# An antibody Fv against a Rhizobium Rrf2 regulator

The target was an Rrf2 family transcriptional regulator from Rhizobium, possibly a single domain of the full protein. The site addressed by the antibody combined strands, helices and the loops between them.

Target sequence: MSVLLDLGIRLLVLAAARAPDKVTIRETAASCAASHAHLAKAANRLVKGGFLCSLRGRRGGLKLALPPEAIDLGAVVQSLLGSQPACHVRDEVLVGWRRVQDEAASAYVRHLAKMTLSDIL

Starting Fv sequences: VH: EVQLVESGAEVKKPGSSVKVSCKASGGTFSTRGISWVRQAPGQGLEWMGRIVHSRGTARYAQKFQGRVTITADESTSTAYMELSSLRSEDTAVYYCARGRLLGGGQSRMYWGQGTTVTVSS VL: QSALTQPASVSGSLGQSVTISCTGTSSDVEDYHKVSWYQQHPGKAPNLMIYDTNRQSGVSNRFSGSKSGNTASLTISGLQAEDEADYYCSSWTDSSSLVFGGGTKLTVL

Backbone model:
């Protein structure tokens, strides 16, 4: 299980619980003893994915960009894990293994695409 | 393919009420997150409210607070919008709609076919 | 009252470019950071074109979205006759309400 995935999901759940108030990375890190750097990376990916809004300034923080029932969990996972990095060296020995891994990853995402953030609140 | 199918057109007298249905079918859709949007002839889109939770929670646009009731029946995957104390200004096409954020900055918006409600004396 | 302000109409000639603005006017401008753009032809439901600044699947690359401050913009380049339609921006507020702009009628000359 990716640390980035767990932290990103945590941010979304906390943002839903705190709505309409914002949640901060500092508060989240303190509450779960997590690295600020990992939480910031998760937050950035979720903002770029369109799931969170980042608010600047003294009253800054993170809010959901959409209601929980409109947030597809498969889409969240894709944004947090990103594309598998291309191997910078082709490895003919592992072609079959990589194909099977890609099929499994796709099945995982398709399963979660049937669910929304509201289903885990 | 996800579809939203609304009830048929209605002609109403001033002072009466109308109740429009929206049945969701095809896939993992539930009534959560269904919004109601109306459009008077030659006018813009106007959000009326949204189902937040199937067990009775809805949010309403301020303009319609007190006149609109939005409900759902999850067993039939059907949402309802009831507008009371009808006036000629309520003549419009009434849409149900639901959005999903799919990740990577992609979103999908599902719309019902629209229900024409005519309020005439 | 609409919290998103659009011009009532814009026009452009075939092959030209036009830009439609959408400016937040509510008490909480930050709620408008994720603005959507819809195209609506007469008698049809609206069609989602842009979410935030991202063109949606199947939408011509002649359509682009941008934002600066509390203003989002839809730019249509290489205007074609079928671009003549009504265009709406929308955003979610802090209170989880959806707000639409008043709409912009695009006329292609």
């Amino acid at each position: 299980m990716s640390v980035l995935l767990d932290l990103g999901i945590r941010l979304l759940v906390l943002a839903a619980a705190r709505a309409p108030d914002k949640v901060t990375i500092r508060e989240t890190a303190a509450s779960c003893a997590a690295s600020h750097a990992h939480l910031a990376k998760a937050a950035n990916r979720l903002v770029k994915g369109g799931f969170l809004c980042s608010l600047r300034g003294r009253r800054g923080g993170l809010k959901l960009a959409l209601p929980p029932e409109a947030i597809d969990l498969g889409a969240v996972v894709q944004s947090l894990l990103g594309s598998q990095p291309a191997c910078h060296v082709r490895d003919e020995v592992l072609v079959g293994w990589r194909r099977v891994q890609d099929e499994a990853a796709s099945a995982y995402v398709r399963h979660l695409a049937k669910m929304t953030l509201s289903d885990i609140l | 393919e996800v579809q939203l199918v609304e009830s048929g057109a209605e002609v109403k007298k001033p002072g009466s009420s109308v109740k429009v249905s929206c049945k969701a079918s095809g896939g993992t859709f539930s009534t959560r997150g269904i919004s109601w949007v109306r459009q008077a002839p030659g006018q813009g889109l106007e959000w009326m409210g949204r189902i937040v939770h199937s067990r009775g929670t809805a949010r309403y646009a301020q303009k319609f607070q007190g006149r609109v009731t939005i409900t759902a029946d999850e067993s039939t995957s059907t949402a309802y919008m009831e507008l009371s104390s009808l006036r000629s200004e309520d003549t419009a096409v009434y849409y149900c709609a639901r959005g999903r954020l799919l990740g990577g900055g992609q979103s999908r918006m599902y719309w019902g076919q629209g229900t024409t409600v005519t309020v005439s004396s | 009252q609409s919290a998103l302000t659009q011009p009532a109409s814009v026009s452009g000639s075939l092959g030209q470019s036009v830009t439609i603005s959408c400016t937040g006017t509510s008490s909480d401008v930050e709620d408008y950071h994720k603005v959507s753009w819809y195209q609506q032809h007469p008698g049809k439901a609206p069609n989602l074109m842009i979410y935030d600044t991202n063109r949606q699947s199947g939408v011509s690359n002649r359509f682009s979205g941008s934002k600066s401050g509390n203003t989002a913009s839809l730019t249509i380049s290489g205007l074609q006759a079928e671009d003549e339609a009504d265009y709406y921006c929308s955003s979610w507020t802090d209170s989880s309400s959806l707000v639409f702009g008043g709409g912009t009628k695009l006329t292609v000359l």

All structures and binding outcomes described here were computed by structure prediction, and none was measured. Numbering is sequential along each chain, and antibody residues are marked VH or VL.

In the starting model, VH Leu101 lay against target Phe51 and Leu66, VL Trp92 against target Leu66 and Pro67, and VL Lys34 against target Gly50, Cys53 and Ala65. Salt bridges joined VH Arg32, VH Arg50 and VL Asp94 to target Asp119, Glu69 and Lys63, respectively. Each step was made on the template, meaning the best design so far, and compared with it.

## CDR-L1 and CDR-H1

Step 1 introduced VL Glu30Trp, and predicted binding was enhanced. The glutamate had only grazed target Leu55, and the tryptophan made no steady contact. Nearby, however, VL Tyr32 gained packing and a hydrogen bond to the backbone of target Gly61, while across the interface VH Arg32 settled against target Thr116. Any benefit was therefore probably indirect, perhaps through the shape of CDR-L1. This variant became the template.

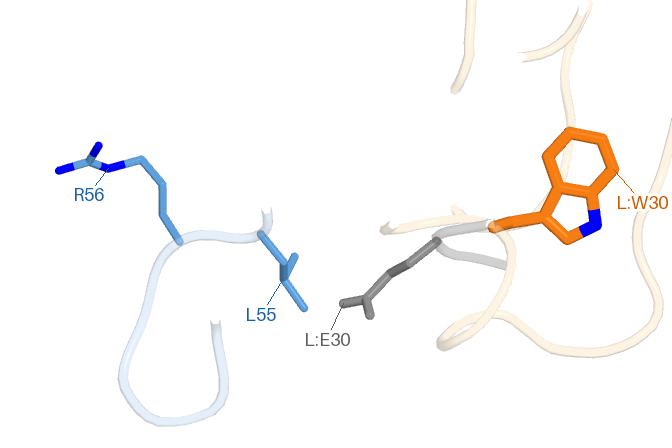
VL Glu30Trp near target Leu55 and Arg56, with the old side chain in gray, the new one in orange and target residues in blue. These views use one predicted model apiece and draw its polar contacts as dashes; only those that persist from model to model count as bonds in the text.

As for step 2, VH Arg32Pro with VL Ser97Asp, the Fv ended up binding better in the prediction. The arginine had formed a salt bridge with target Asp119, packed against Thr116 and hydrogen-bonded to the backbone of Lys114. Proline gave these up and merely brushed target Glu69, while VL position 97 had no steady contact before or after. VH Arg98 gained a hydrogen bond to the backbone of target Glu69, and VL Tyr32 lost its hold on target Gly61. These contacts do not readily explain the gain, although proline may have stiffened CDR-H1. Both substitutions were carried forward.

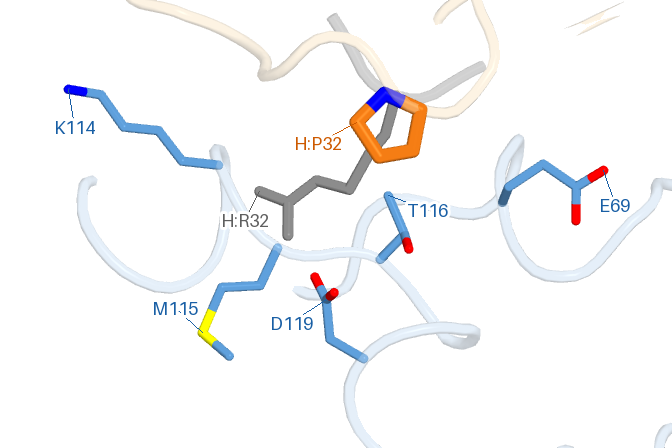
VH Arg32Pro with target Glu69, Lys114, Met115, Thr116 and Asp119.

With VH Gly33Thr in step 3, the Fv ranked far below the template in predicted binding. The glycine had lightly touched target Glu69, but the variant could not be placed on the target with confidence. A branched side chain may have lacked room, or the loop may have needed backbone angles that glycine adopts easily. Glycine was retained.

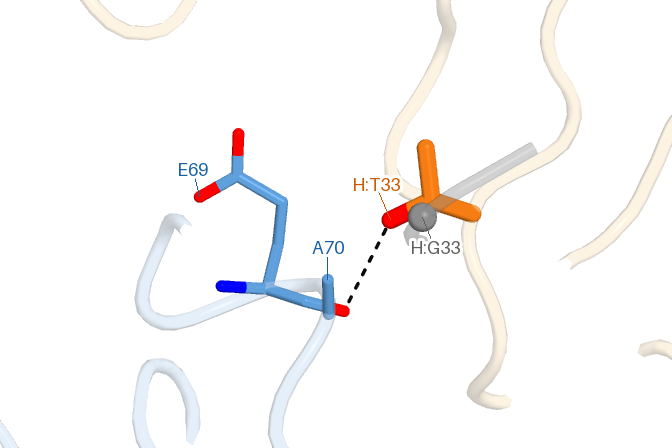
VH Gly33Thr beside target Glu69 and Ala70.

## CDR-H3 and the surrounding loops

Step 4 combined VH Gly99Ala, VH Ser107Leu and VL Thr93Asp, and the consequence was stronger predicted binding. None of the old residues had made steady contact, and the new ones touched only lightly: VH Ala99 at target Glu69 and Ala70, VH Leu107 at target Leu66, and VL Asp93 at target Lys63.

Larger changes appeared in the middle of CDR-H3. VH Arg100 gained a hydrogen bond to the backbone of target Met115, VH Leu101 formed a backbone-to-backbone hydrogen bond with target Ala70, and VH Leu102 packed against target Asp72. Meanwhile, VH Arg50, Val52 and Arg98 lost interactions with target Glu69. A better-seated CDR-H3 plausibly outweighed those losses, though no single substitution could be credited. All three entered the template.

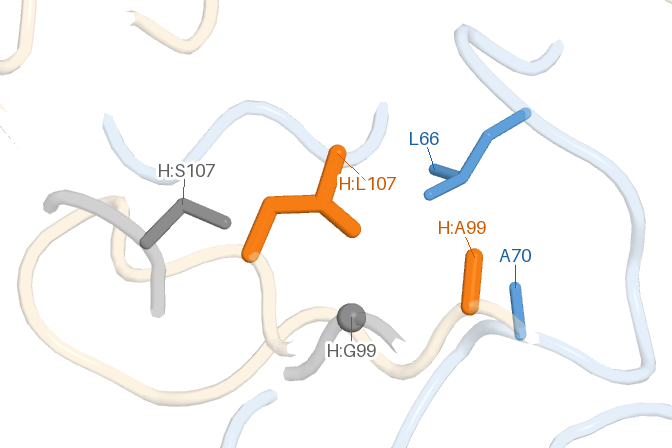
VH Gly99Ala and VH Ser107Leu with target Leu66 and Ala70.

In step 5, the Fv bearing VH Val52Tyr was predicted to hold the target about as well as the template. Valine in this CDR-H2 position had just reached target Glu69, whereas tyrosine packed against it and also took part in a hydrogen bond with target Ser118. The added contact brought no evident advantage, so valine stayed.

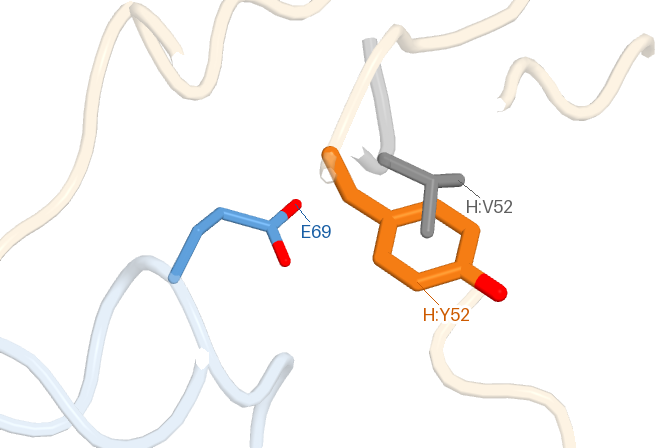
VH Val52Tyr beside target Glu69.

The step 6 variant, VH Val52Pro with VL Lys34Pro, was expected to bind less avidly than the template. VH Pro52 packed against target Glu69. VL Pro34 still met target Cys53 and Ala65, but lacked the lysine's contact with target Gly50 and its hydrogen bond to the backbone of target Val47. The Fv shifted, gaining contacts that included hydrogen bonds to target Gly49 and Gly61, while VH Arg100 lost its bond to target Met115 and VH Leu102 its packing on target Asp72. Proline restricts the backbone, so either substitution might have displaced CDR-H3 indirectly. Neither was kept.

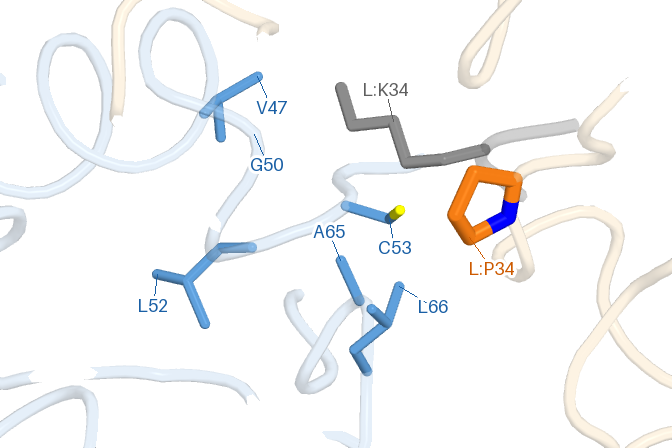
VL Lys34Pro among target Val47, Gly50, Leu52, Cys53, Ala65 and Leu66.

Step 7 made the CDR-H3 substitution VH Gly103Ala; modelled binding was enhanced. Glycine had skimmed target Ala75, and alanine lightly touched both Ala75 and Gln78 on the same helix. Elsewhere, VH Ser30 gained a hydrogen bond to target Asp119. The added methyl group may have suited the helix surface while reducing the loop's flexibility. This variant became the template.

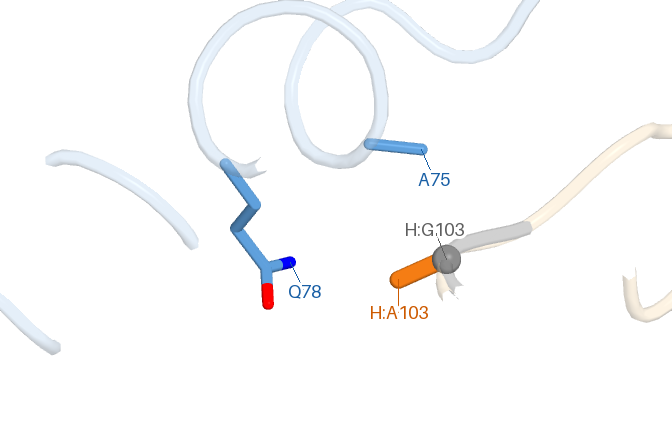
VH Gly103Ala beside target Ala75 and Gln78.

## CDR-H2 and the VL contacts with the target's strands

As for step 8, which combined VH Ile51Ser, VL Tyr32Leu and VL Ser96Ala, predicted binding ended up about where it had been. VH position 51 still grazed target Glu69, and VL position 96 still rested on target Pro67. VL Tyr32 had covered target Lys22, Ser54, Leu55, Gly61 and Lys63, whereas leucine found no steady partner. The backbone of VL Trp92 gained a hydrogen bond to target Lys63, but VL Asp94 stopped packing there and the VH Ser30 hydrogen bond disappeared. The aromatic contact thus seemed dispensable, at least in this combination. The template was unchanged.

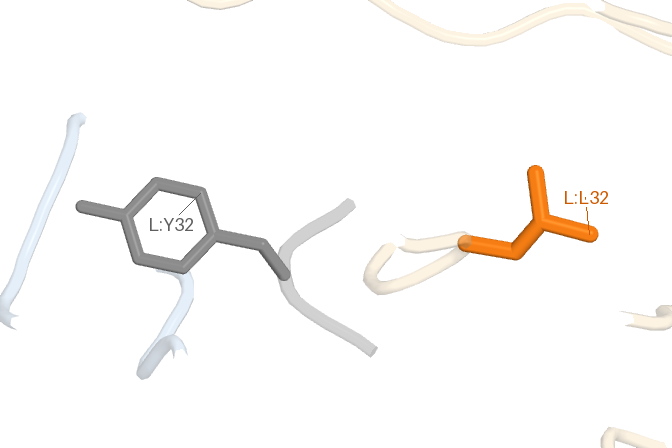
VL Tyr32Leu, with the old binder laid onto the new pose and no target residue close enough to draw.

With VH His53Arg and VL Lys34Leu in step 9, the Fv ranked alongside the template in computed binding. The backbone of VH His53 had hydrogen-bonded to target Glu69, while arginine made no lasting contact. VL Leu34 lost the bond to target Val47 but preserved the packing against Gly50, Cys53 and Ala65, suggesting that the lysine's hydrocarbon portion mattered more than its charge. Contacts with target Lys22, Lys63 and Asp119 also lapsed elsewhere. Neither substitution was adopted.

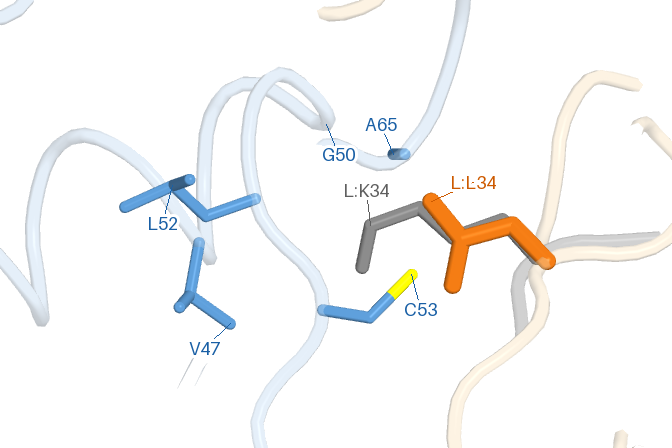
VL Lys34Leu among target Val47, Gly50, Leu52, Cys53 and Ala65.

The predicted consequence of VH Ile51Phe in step 10 was preserved binding. Both residues made only glancing contact with target Glu69, as serine had in step 8. Side-chain size at this position apparently mattered little to the interface, and isoleucine remained.

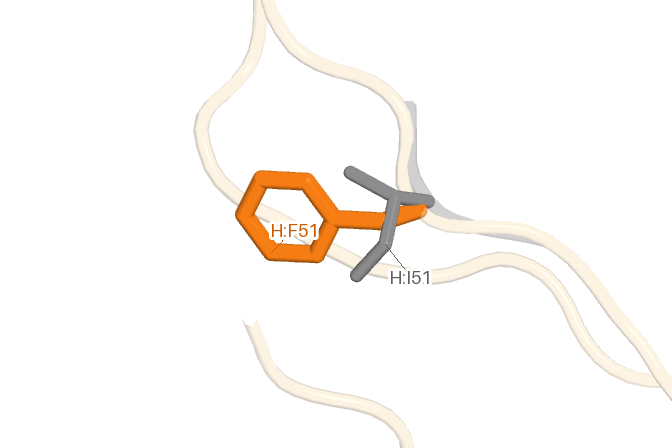
VH Ile51Phe, with no target residue near enough to be shown.

## The flanks of the site

In step 11, the Fv bearing VH Ser30Asn, VH Thr31Ile and VH Ala103Gly was predicted to bind far more weakly than the template. Asparagine replaced the serine's hydrogen bond to target Asp119 with loose contacts there and along target Lys114 to Thr116. Isoleucine lost the threonine's light touch on target Asp119, and glycine brushed target Gly49, Ala75 and Ser79 but no longer Gln78. VH His53, VH Leu102 and VL Asp94 lost interactions with target Glu69, Asp72 and Lys63, respectively. Reversing step 7 probably contributed, but its share could not be separated from that of the CDR-H1 changes. The set was discarded.

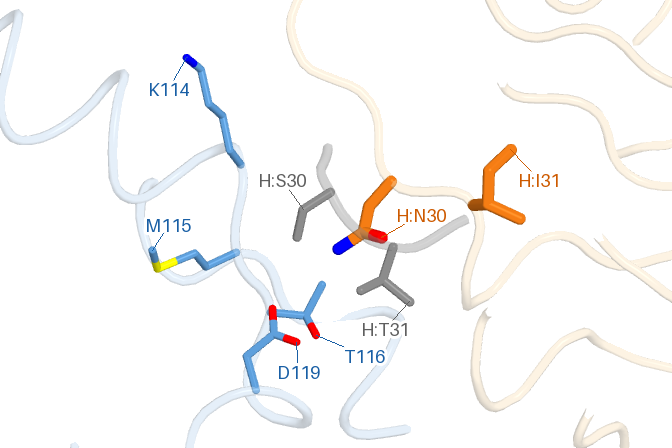
VH Ser30Asn and VH Thr31Ile near target Lys114, Met115, Thr116 and Asp119, with the old binder laid onto the new pose.

The VH Pro32Met variant of step 12 was expected to bind about as well as the template. Neither residue steadily contacted the target. VH Thr31 took over from VH Ser30 in hydrogen-bonding to target Asp119, while contacts with target Glu69 and Lys22 were lost. Because flexible methionine served as well as proline, stiffening became a less convincing account of step 2. Removal of the arginine, or the accompanying VL substitution, may have mattered instead. Proline was kept.

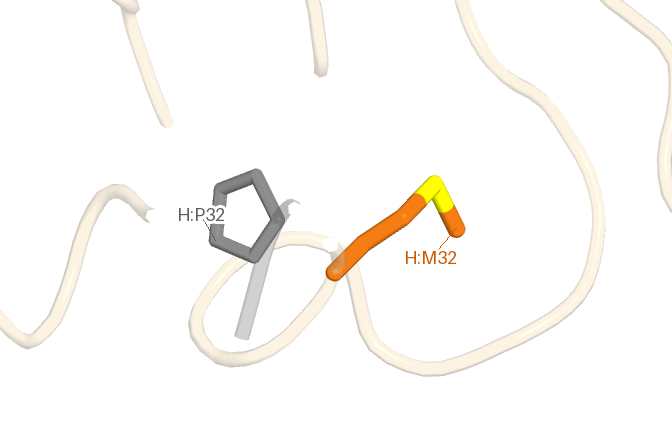
VH Pro32Met, with no target residue within drawing distance.

Step 13 introduced VL Tyr32Trp, and predicted binding was preserved. The larger ring kept the tyrosine's partners and extended to target Gly60 and Leu62. VL Lys34 gained a hydrogen bond to the backbone of target Leu52, but VH Ser30 and VH His53 lost their hydrogen bonds, and VL Asp94 its packing on target Lys63. Together with step 8, this suggested that the extent of coverage here had little influence. Tyrosine stayed in the template.

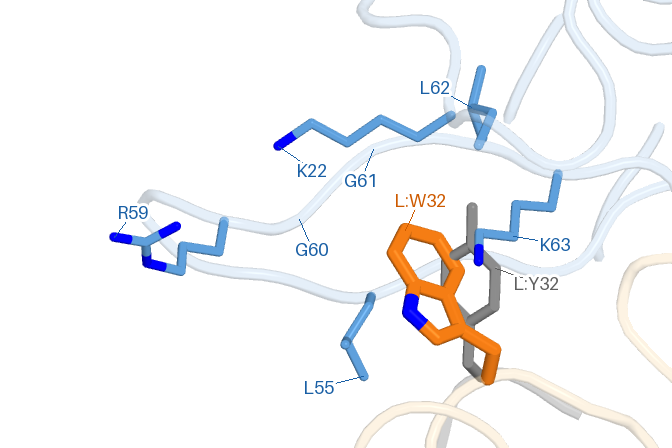
VL Tyr32Trp with target Lys22, Leu55 and Arg59 through Lys63.

As for VL Ser95Thr in step 14, the Fv was modelled to bind about as well as before. Either residue at this CDR-L3 position only skirted target Pro20, as might be expected of two small hydroxyl-bearing side chains. VL Asp94 ceased packing against target Pro20 and VH Ser30 lost its bond to target Asp119, without apparent cost. The substitution was not carried forward.

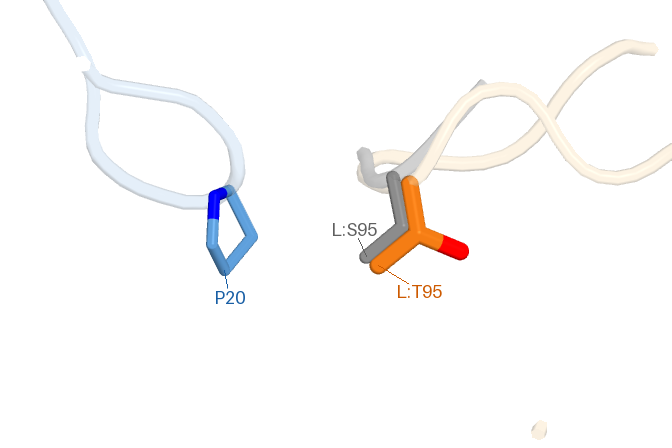
VL Ser95Thr beside target Pro20.

## The interface as a whole

The best design was the template established in step 7. It carried VH Arg32Pro, Gly99Ala, Gly103Ala and Ser107Leu, together with VL Glu30Trp, Thr93Asp and Ser97Asp. Its predicted binding was far better than that of the starting Fv, and its interface was modelled with confidence.

Final Fv sequences: VH: EVQLVESGAEVKKPGSSVKVSCKASGGTFSTPGISWVRQAPGQGLEWMGRIVHSRGTARYAQKFQGRVTITADESTSTAYMELSSLRSEDTAVYYCARARLLAGGQLRMYWGQGTTVTVSS VL: QSALTQPASVSGSLGQSVTISCTGTSSDVWDYHKVSWYQQHPGKAPNLMIYDTNRQSGVSNRFSGSKSGNTASLTISGLQAEDEADYYCSSWDDSSDLVFGGGTKLTVL

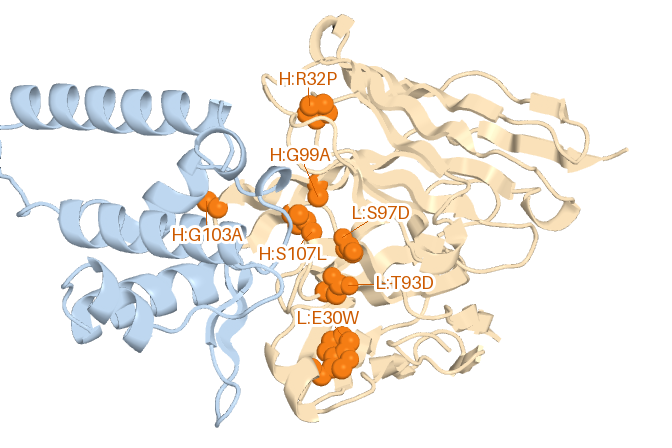
The whole final complex, with the target in pale blue, the binder in pale orange and side chains that differ from the start as orange spheres.

The predictions favored a binder with CDR-H3 seated closely on the target. Hydrophobic VH Leu101 lay against target Gly50, Phe51 and Leu66, and VH Leu102 against target Asp72. Positively charged VH Arg100 formed a salt bridge with target Asp72 and bonded to the backbone of Ala113 and Met115. Aromatic VL Trp92 covered target Leu66 and Pro67, and VL Tyr51 bonded to the backbone of target Gly50. These positions were never varied, so their importance was inferred from contacts alone.

Around them, the predictions favored glycine at VH 33, alanine over glycine at VH 103, and apparently a side chain at VL 34 long enough to reach target Gly50, such as lysine or leucine. Larger aromatic residues at VH 51, VH 52 and VL 32 offered no computed gain, and the VH Ser30 hydrogen bond appeared expendable. The changes that the predictions argued against were threonine at VH 33, the paired prolines at VH 52 and VL 34, and the combination of VH Asn30, Ile31 and Gly103. The last two both cost VH Leu102 its packing against target Asp72, which suggested a contact worth preserving.